Researcher: The target is a RidA family protein from Pseudomonadota: MRKQTVEIGKENAVYGTSSRAFEKYGYSPAVKANGLLFIAGTVGVRPDGAVPDSVEEQSELAFRRLSEILRLEGLTMADLVEVVSYHVDIGNNLKDFIPAKERYFENPFPTWTIIGVEALARPALKVEIRSIAVLRT

The starting binder is a nanobody, numbered sequentially along its chain: QVQLVESGGGLVQPGGSLRLSCAASGFTFSKYHMIWVRQAPGKGPEWIAQIFSSIAGERDDSTKGRFTISRDNAKNTLYLQMTSLKPEDTALYYCARFKFVKGRIEYRGPGTQVTVSS

The predicted pose of the binder on its target:
């Protein structure tokens, strides 16, 4: 198979109400191809759909969503090979992201691009994390 | 040395409530993700909830919002508030320190038994 989608069940507690967004907006949580797992951007949304004010809390929630995708595929954060994080108001907000990142990663690290953006899909979102993992055999 | 010790289990009637506690020592409690896990007879371990700081969450919806995880970092204590208890909640409940990068429980306590029965 050339391409295989990953699904998040609508009863998934980590995603909560957001589990319905994939069908509603027409995208997959992740796609497997050529031994890689391509993971759609994860954002800091609580299971009830609320976006917390705190960048640290948004960062923790975004990493929890990423970790859940990896877990569903039998992987951990250690299987990530590339990460790109997008930050609204990066000059003020990056400092509140870093502690969450440090809790989720250790050597050997994935590649990481950190970039500032004007906005994310919802006005309250301050962080989004896109990544690629290597699948286990 | 890392130690986790649970308490607050016991026998309770259906519809009742219990508050489980987990006393932590031997590490900087506030720096770590903590989870509650339960294991019923003849079943595998079931991850109930996780918390870092005040940021709580569940892995699946098996408890239907009836259980609330919390922590008091000043007292090095993790809590699980259980309400509307049902016979299927009967299990050994233990707290654990969890490491997301490894996807593993690093340390766990011996657990506290919760039995929901008439």
């Amino acid at each position: 198979m050339r391409k295989q989608t990953v699904e998040i069940g609508k009863e998934n507690a980590v995603y909560g109400t957001s589990s319905r967004a994939f069908e509603k907006y027409g995208y997959s949580p992740a796609v497997k191809a050529n031994g890689l797992l391509f993971i759609a951007g994860t954002v800091g949304v609580r299971p009830d759909g609320a976006v917390p004010d705190s960048v640290e809390e948004q960062s923790e929630l975004a990493f929890r969503r990423l970790s859940e995708i990896l877990r569903l595929e039998g992987l951990t954060m250690a299987d990530l090979v590339e990460v790109v994080s997008y930050h609204v108001d990066i000059g003020n907000n990056l400092k509140d992201f870093i502690p969450a990142k440090e809790r989720y990663f250790e050597n050997p690290f994935p590649t990481w691009t950190i970039i500032g953006v004007e906005a994310l899909a919802r006005p309250a979102l301050k962080v989004e994390i896109r990544s690629i993992a290597v699948l286990r055999t | 040395q890392v130690q986790l010790v649970e308490s607050g289990g016991g026998l309770v009637q259906p519809g009742g409530s219990l508050r489980l506690s987990c006393a932590a020592s031997g590490f900087t409690f506030s720096k770590y993700h903590m989870i509650w896990v339960r294991q019923a007879p003849g079943k595998g371990p079931e991850w109930i909830a996780q918390i870092f700081s005040s940021i709580a969450g569940e892995r699946d919806d098996s408890t239907k919002g009836r259980f609330t995880i919390s922590r008091d970092n000043a007292k090095n204590t993790l809590y699980l508030q259980m309400t509307s208890l049902k016979p299927e909640d009967t299990a050994l409940y233990y707290c654990a320190r969890f490491k997301f990068v490894k996807g593993r429980i690093e340390y766990r306590g011996p657990g506290t038994q919760v039995t929901v029965s008439s």

Modeller: Every structure, and the effect of every swap, is inferred from computed predictions rather than measured.

Researcher: Does the G57E mutant, changed in CDR2, bind the target more tightly than the starting design does?

Modeller: Yes, it is predicted to bind more tightly. The binder's Gly57 only grazes the target's Arg64, whereas glutamate lies against that arginine and forms a salt bridge. The binder's Phe100 also gains contact with Arg64, while its Gln50 and Ile55 lose their packing there. Pairing opposite charges probably explains the gain. This mutant becomes the template for further swaps.

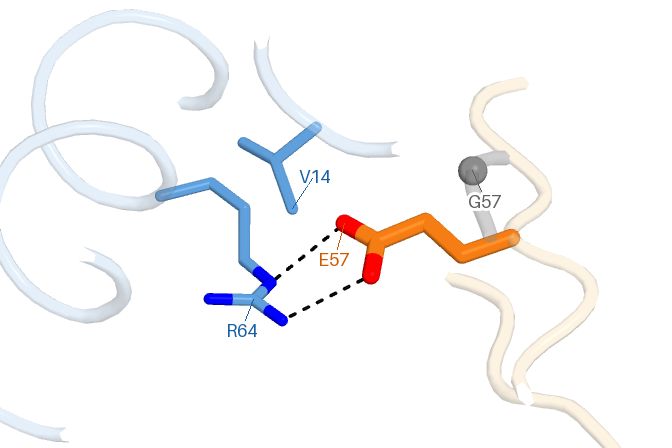
G57E beside target Val14 and Arg64, with the old side chain gray, the new one orange and target residues blue. Here and below, any dashes link polar atoms that lie close in one sampled model; the text goes by what most predictions agree on, which may be fewer bonds.

Researcher: Does I55K, also in CDR2, bind less or more avidly than the template?

Modeller: Far less avidly, by prediction. The binder's Ile55 rests against Glu57, Glu60 and Leu61 on a target helix. Lysine might seem suited to those glutamates, but the mutant cannot be placed reliably. I infer that this patch prefers a branched hydrophobic side chain to a flexible charged one. Ile55 stays.

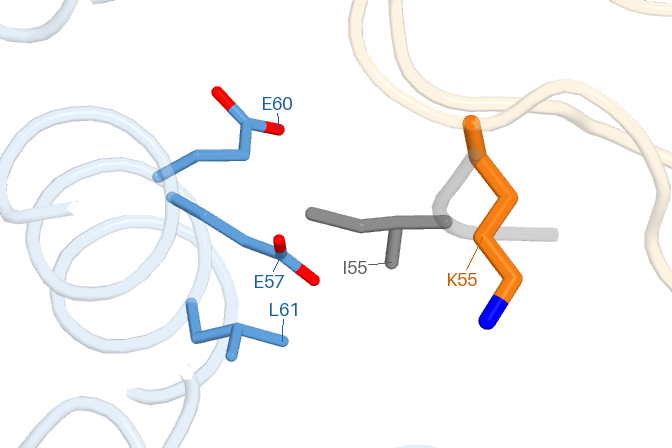
I55K laid onto the earlier design's pose, with target Glu57, Glu60 and Leu61.

Researcher: Would V101L+K102L, in CDR3, disrupt binding?

Modeller: Yes, predicted binding is severely disrupted. The binder's Val101 makes a backbone hydrogen bond to target Thr76 and nestles against Met77, Tyr104, Phe105 and Glu106. Its neighbour Lys102 forms a salt bridge with that glutamate. The two leucines leave no dependable arrangement. Either the altered shape or the lost charge could be responsible, and neither swap is kept.

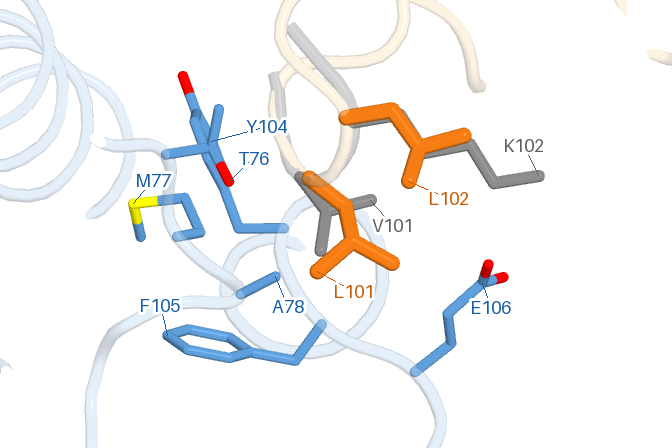
V101L+K102L with target Thr76, Met77, Ala78, Tyr104, Phe105 and Glu106.

Researcher: What would you expect E57M+K99N to do to binding strength, if anything?

Modeller: Probably weaken it greatly, so the template stands. Methionine cannot replace the salt bridge from binder Glu57 to target Arg64, while Lys99, in CDR3, only brushes target Arg103. The lost bridge is the likelier cause, but the swaps come together and the mutant's position is uncertain.

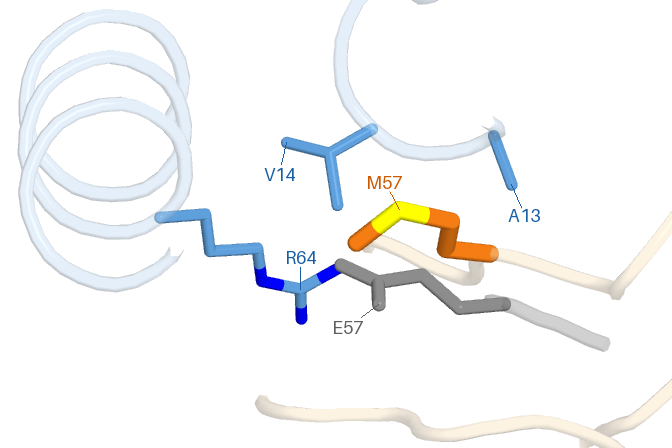
E57M with target Ala13, Val14 and Arg64.

Researcher: Tell me if F52Y+K102R compromises binding.

Modeller: Yes, modelled binding is compromised, and the pair is dropped. Phe52, in CDR2, sits against target Glu60 and Arg103, and tyrosine adds a hydroxyl that may be hard to accommodate. Arginine preserves the charge that binder Lys102 offers target Glu106. Without a trustworthy structure or separate swaps, I cannot assign the loss.

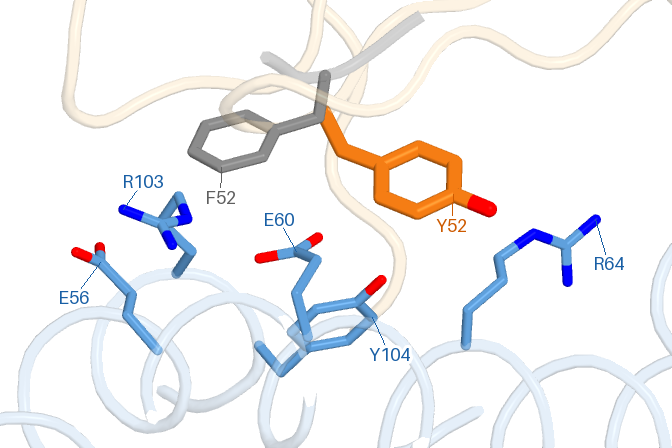
F52Y with target Glu56, Glu60, Arg64, Arg103 and Tyr104.

Researcher: Does E57L alone bind more tightly than the template?

Modeller: No, the prediction is much weaker binding, with no settled placement. Leucine offers bulk but no charge to pair with target Arg64. This suggests that the acidic group is what makes binder Glu57 useful, and the template keeps it.

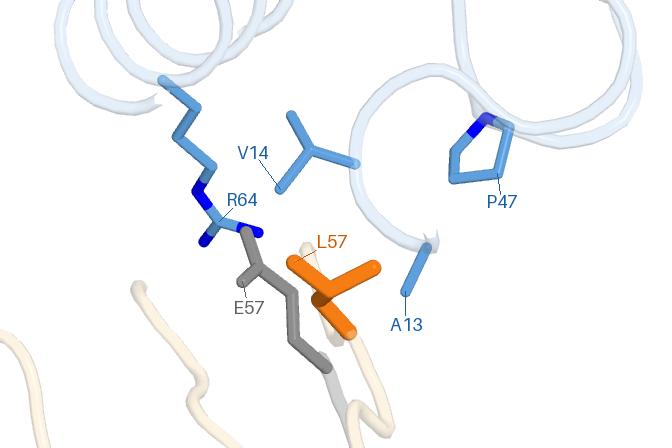
E57L with target Ala13, Val14, Pro47 and Arg64.

Researcher: Is H33I, in CDR1, a less or more avid binder?

Modeller: Far less avid, as computed. The binder's His33 hydrogen-bonds to target Glu60 and Tyr104 and lies against both, as well as Arg103. Isoleucine's side chain can make neither bond and lacks the flat ring, which plausibly explains why no clear complex emerges. His33 stays.

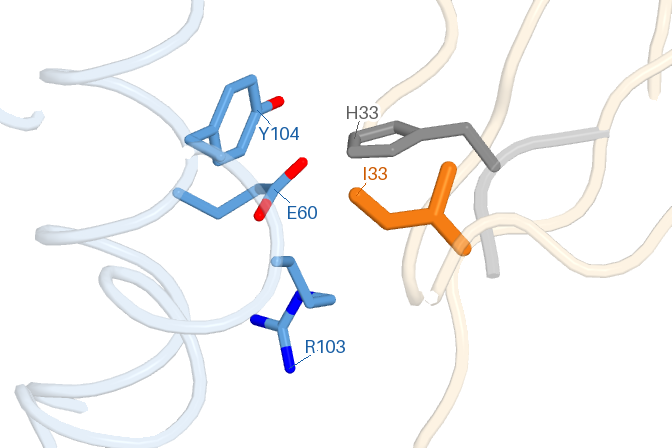
H33I with target Glu60, Arg103 and Tyr104.

Researcher: Would Q50Y+G103N disrupt binding?

Modeller: No, it is predicted to enhance binding. In CDR2, Gln50 hardly reaches target Arg64, while tyrosine leans on it and makes a hydrogen bond. In CDR3, Gly103 skims target Thr76, and asparagine only skims Leu75 and Thr76. Nearby, binder Val101 gains a backbone-to-backbone hydrogen bond with target Ala78 but loses contact with Tyr104. The binder's Lys102 also meets Ala78, and its Arg104 gains a salt bridge to target Glu106. Either swap could be responsible, and both enter the template.

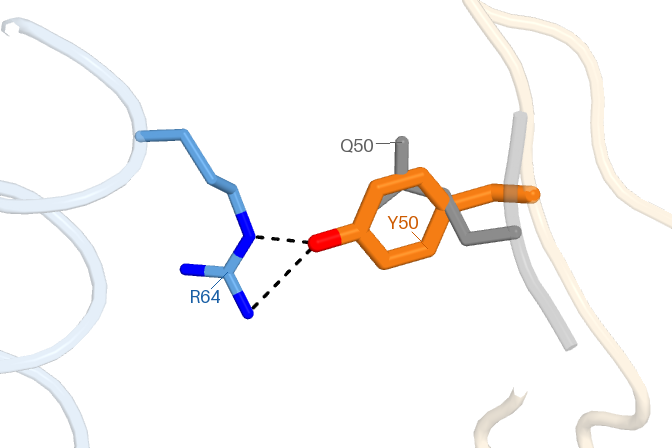
Q50Y with target Arg64.

Researcher: What would you expect from E57D?

Modeller: Probably no real change in binding strength. The shorter aspartate keeps the salt bridge to target Arg64 and no longer sits close to the like charge of target Glu68, but binder Tyr50 loses its hydrogen bond to Arg64. These effects may cancel. The template retains glutamate.

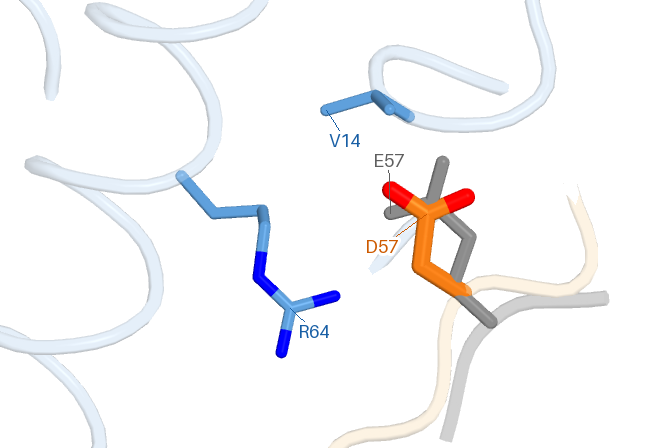
E57D with target Val14 and Arg64.

Researcher: Tell me if N103I+R104H, in CDR3, compromises binding.

Modeller: Yes, heavily, according to the prediction. Isoleucine makes fuller contact with target Thr76 than asparagine does, but histidine gives up binder Arg104's salt bridge to target Glu106 and finds no lasting partner. Histidine is shorter and mostly neutral, so the lost bridge is a plausible cause, though isoleucine may contribute. Neither swap is carried forward.

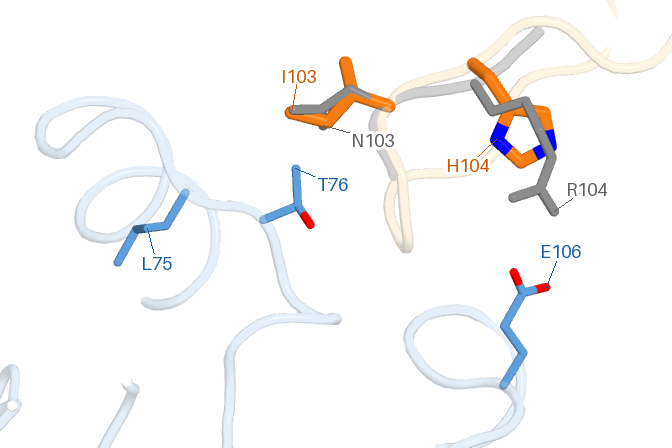
N103I+R104H with target Leu75, Thr76 and Glu106.

Researcher: Does K31T+Y50P bind more tightly than the template?

Modeller: No, it is expected to bind far less tightly, and is set aside. Lys31, in CDR1, has only glancing contact with target Arg103. Proline removes binder Tyr50's ring and hydrogen bond from target Arg64, and may distort the strand leading into CDR2. That remains conjecture, since the swaps are paired and the mutant's geometry is unresolved.

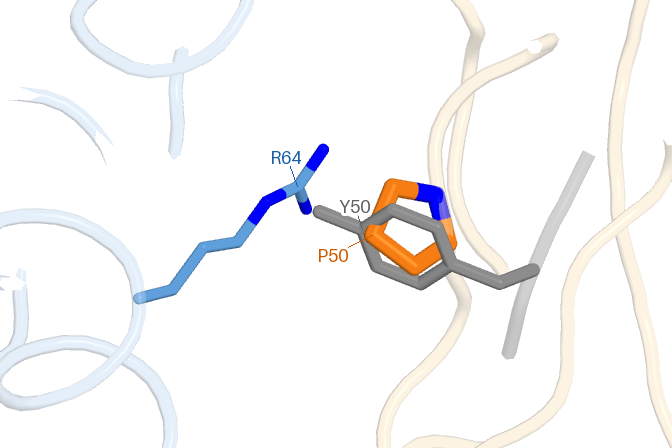
Y50P with target Arg64.

Researcher: Does H33Y+R104Q bind less or more avidly?

Modeller: Much less avidly in the prediction, with no reliable docking, so the template holds. Tyrosine may be too long to reproduce binder His33's hydrogen bonds to target Glu60 and Tyr104. Neutral glutamine also forfeits the salt bridge to target Glu106. Either loss could matter.

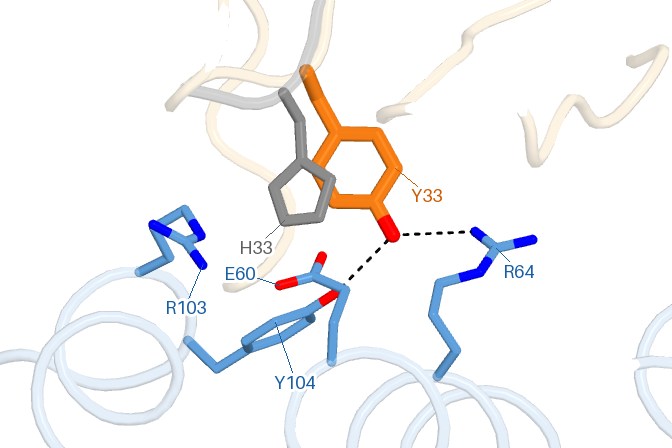
H33Y with target Glu60, Arg64, Arg103 and Tyr104.

Researcher: Would F52S+R104A disrupt binding?

Modeller: Yes, computed binding is badly disrupted, and the new contacts are uncertain. Serine removes the ring that rests on target Glu60 and Arg103, while alanine removes the charge facing target Glu106. Trimming both side chains probably leaves too little to hold these patches. The template is unchanged.

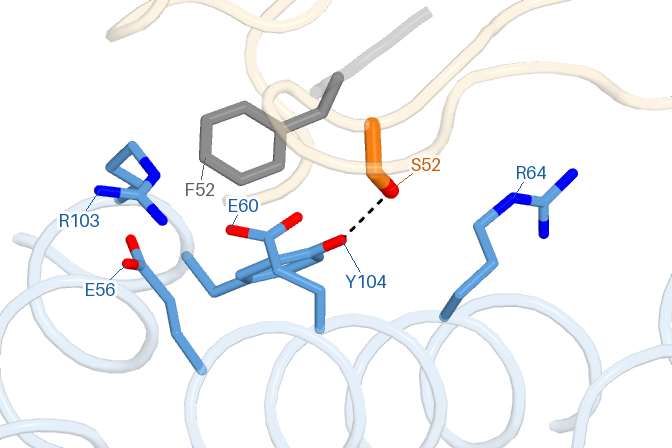
F52S with target Glu56, Glu60, Arg64, Arg103 and Tyr104.

Researcher: What should Y50Q+K102R do to binding strength?

Modeller: I would expect it to strengthen binding. Returning to glutamine gives up the hydrogen bond and close contact with target Arg64. However, binder Lys102 in this template only lies against target Ala78, whereas arginine does that and bridges to Glu106. The binder's Val101 regains target Tyr104, and its Asn103 settles against target Thr76.

Arginine's broad charged tip may suit this loop, but K102R also appears in the unfavorable pair with F52Y and is not isolated here. Both swaps enter the template.

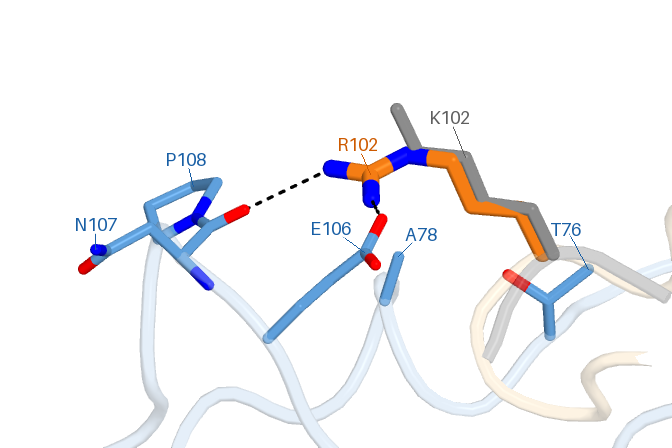
K102R with target Thr76, Ala78, Glu106, Asn107 and Pro108.

Researcher: Tell me if R59Y+V101I compromises binding.

Modeller: Yes, predicted binding falls sharply, and no convincing complex forms. Replacing Arg59, in CDR2, removes a positive charge near target Arg64 and Arg71, which might seem helpful. But binder Val101 makes backbone hydrogen bonds to target Thr76, Met77 and Ala78 while fitting against Tyr104, Phe105 and Glu106. An extra carbon may crowd that site, though the tyrosine could also be at fault. Both swaps are dropped.

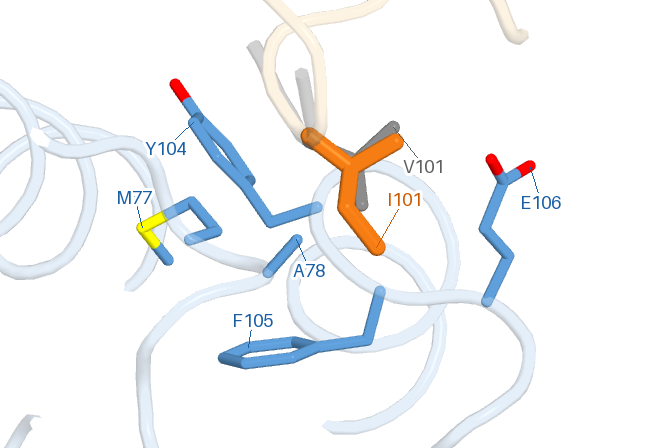
V101I with target Met77, Ala78, Tyr104, Phe105 and Glu106.

Researcher: Does H33D+V101P bind more tightly than the template?

Modeller: No, far less tightly as modelled, with no well-defined placement. Aspartate would put a negative charge beside target Glu60, where histidine makes a hydrogen bond. Proline lacks a backbone amide hydrogen and could upset binder Val101's pairing with the target's Thr76 to Ala78 stretch. Both explanations are plausible, and neither swap is kept.

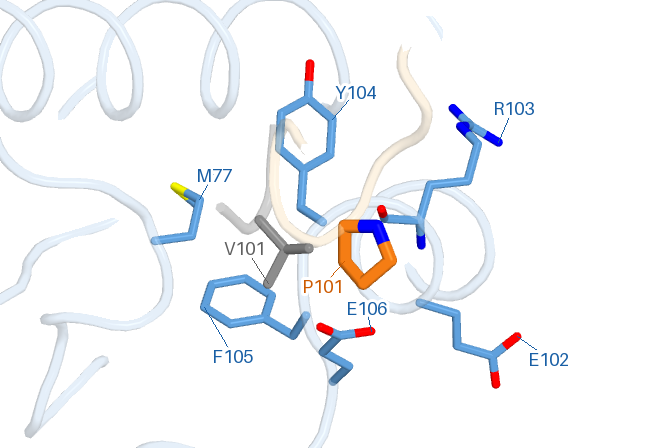
V101P with target Met77 and Glu102 through Glu106.

Researcher: On the present template, does E57D bind less or more avidly?

Modeller: More avidly, the prediction says. Aspartate keeps the salt bridge to target Arg64, gains contact with Val14 and avoids the nearby charge of Glu68. The binder's Ser54 gains a hydrogen bond to target Glu57, its Phe100 meets target Ser67, and its Arg59 is no longer close to Arg64. Binder Val101 loses its backbone bond to target Met77 and its contact with Tyr104.

This time there is no Tyr50 hydrogen bond for the binder to lose, which may explain why the same swap fares differently. Asp57 joins the template.

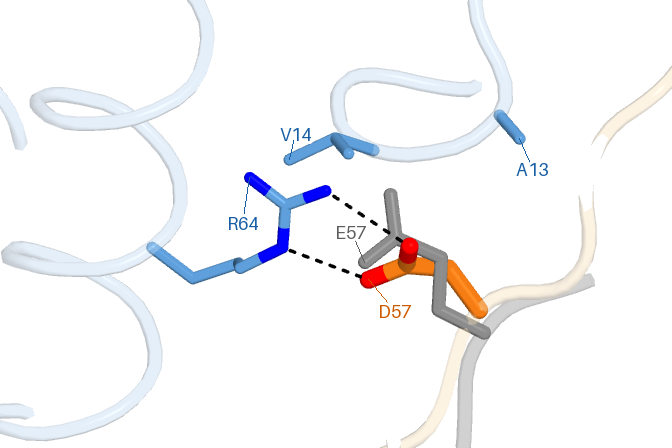
E57D with target Ala13, Val14 and Arg64.

Researcher: What would you expect K31E to do to binding, if anything?

Modeller: Probably nothing. Lysine and glutamate alike scarcely reach target Arg103, so this CDR1 position seems too peripheral for a charge reversal to matter. The template keeps Lys31.

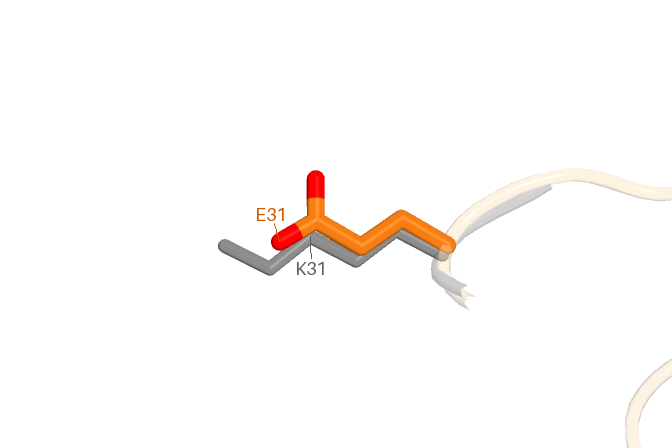
K31E, with no target residue close enough to be drawn.

Researcher: Which design comes out best overall?

Modeller: The one carrying G57D+K102R+G103N relative to the start. It is predicted to bind far better than the starting design, with a confidently modelled interface: QVQLVESGGGLVQPGGSLRLSCAASGFTFSKYHMIWVRQAPGKGPEWIAQIFSSIADERDDSTKGRFTISRDNAKNTLYLQMTSLKPEDTALYYCARFKFVRNRIEYRGPGTQVTVSS

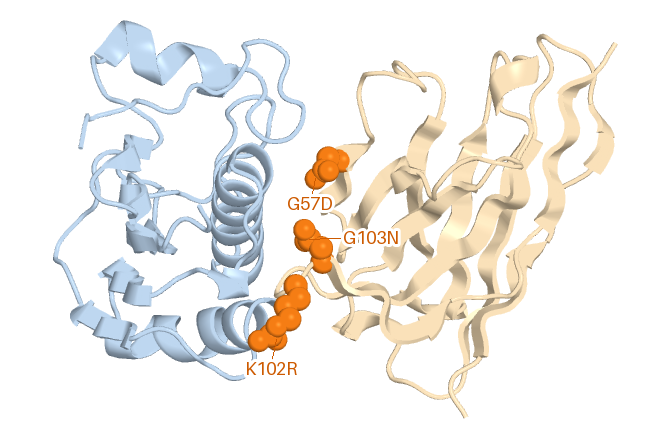
The whole final complex, target pale blue and binder pale orange, with side chains that differ from the start as orange spheres.

Researcher: What does this target want from a binder?

Modeller: Along the target's helices, the predictions favor an acid at binder position 57 to pair with target Arg64, with aspartate preferred in the final setting. They favor binder His33 for hydrogen bonds to target Glu60 and Tyr104, and hydrophobic Ile55 against target Leu61. The binder's Phe52 and Phe100 supply aromatic contact alongside them.

In CDR3, they favor compact Val101, with its backbone bonded to target Thr76 and Ala78, and arginines at binder positions 102 and 104 to pair with target Glu106. Between them, Asn103 rests on Thr76. These preferences come from paired swaps and are less certain.

In the binder, the predictions argue against leucine at 57, lysine at 55 and isoleucine at 33. More tentatively, they discourage enlarging Val101, replacing Phe52 or Arg104, and placing proline at 50 or 101.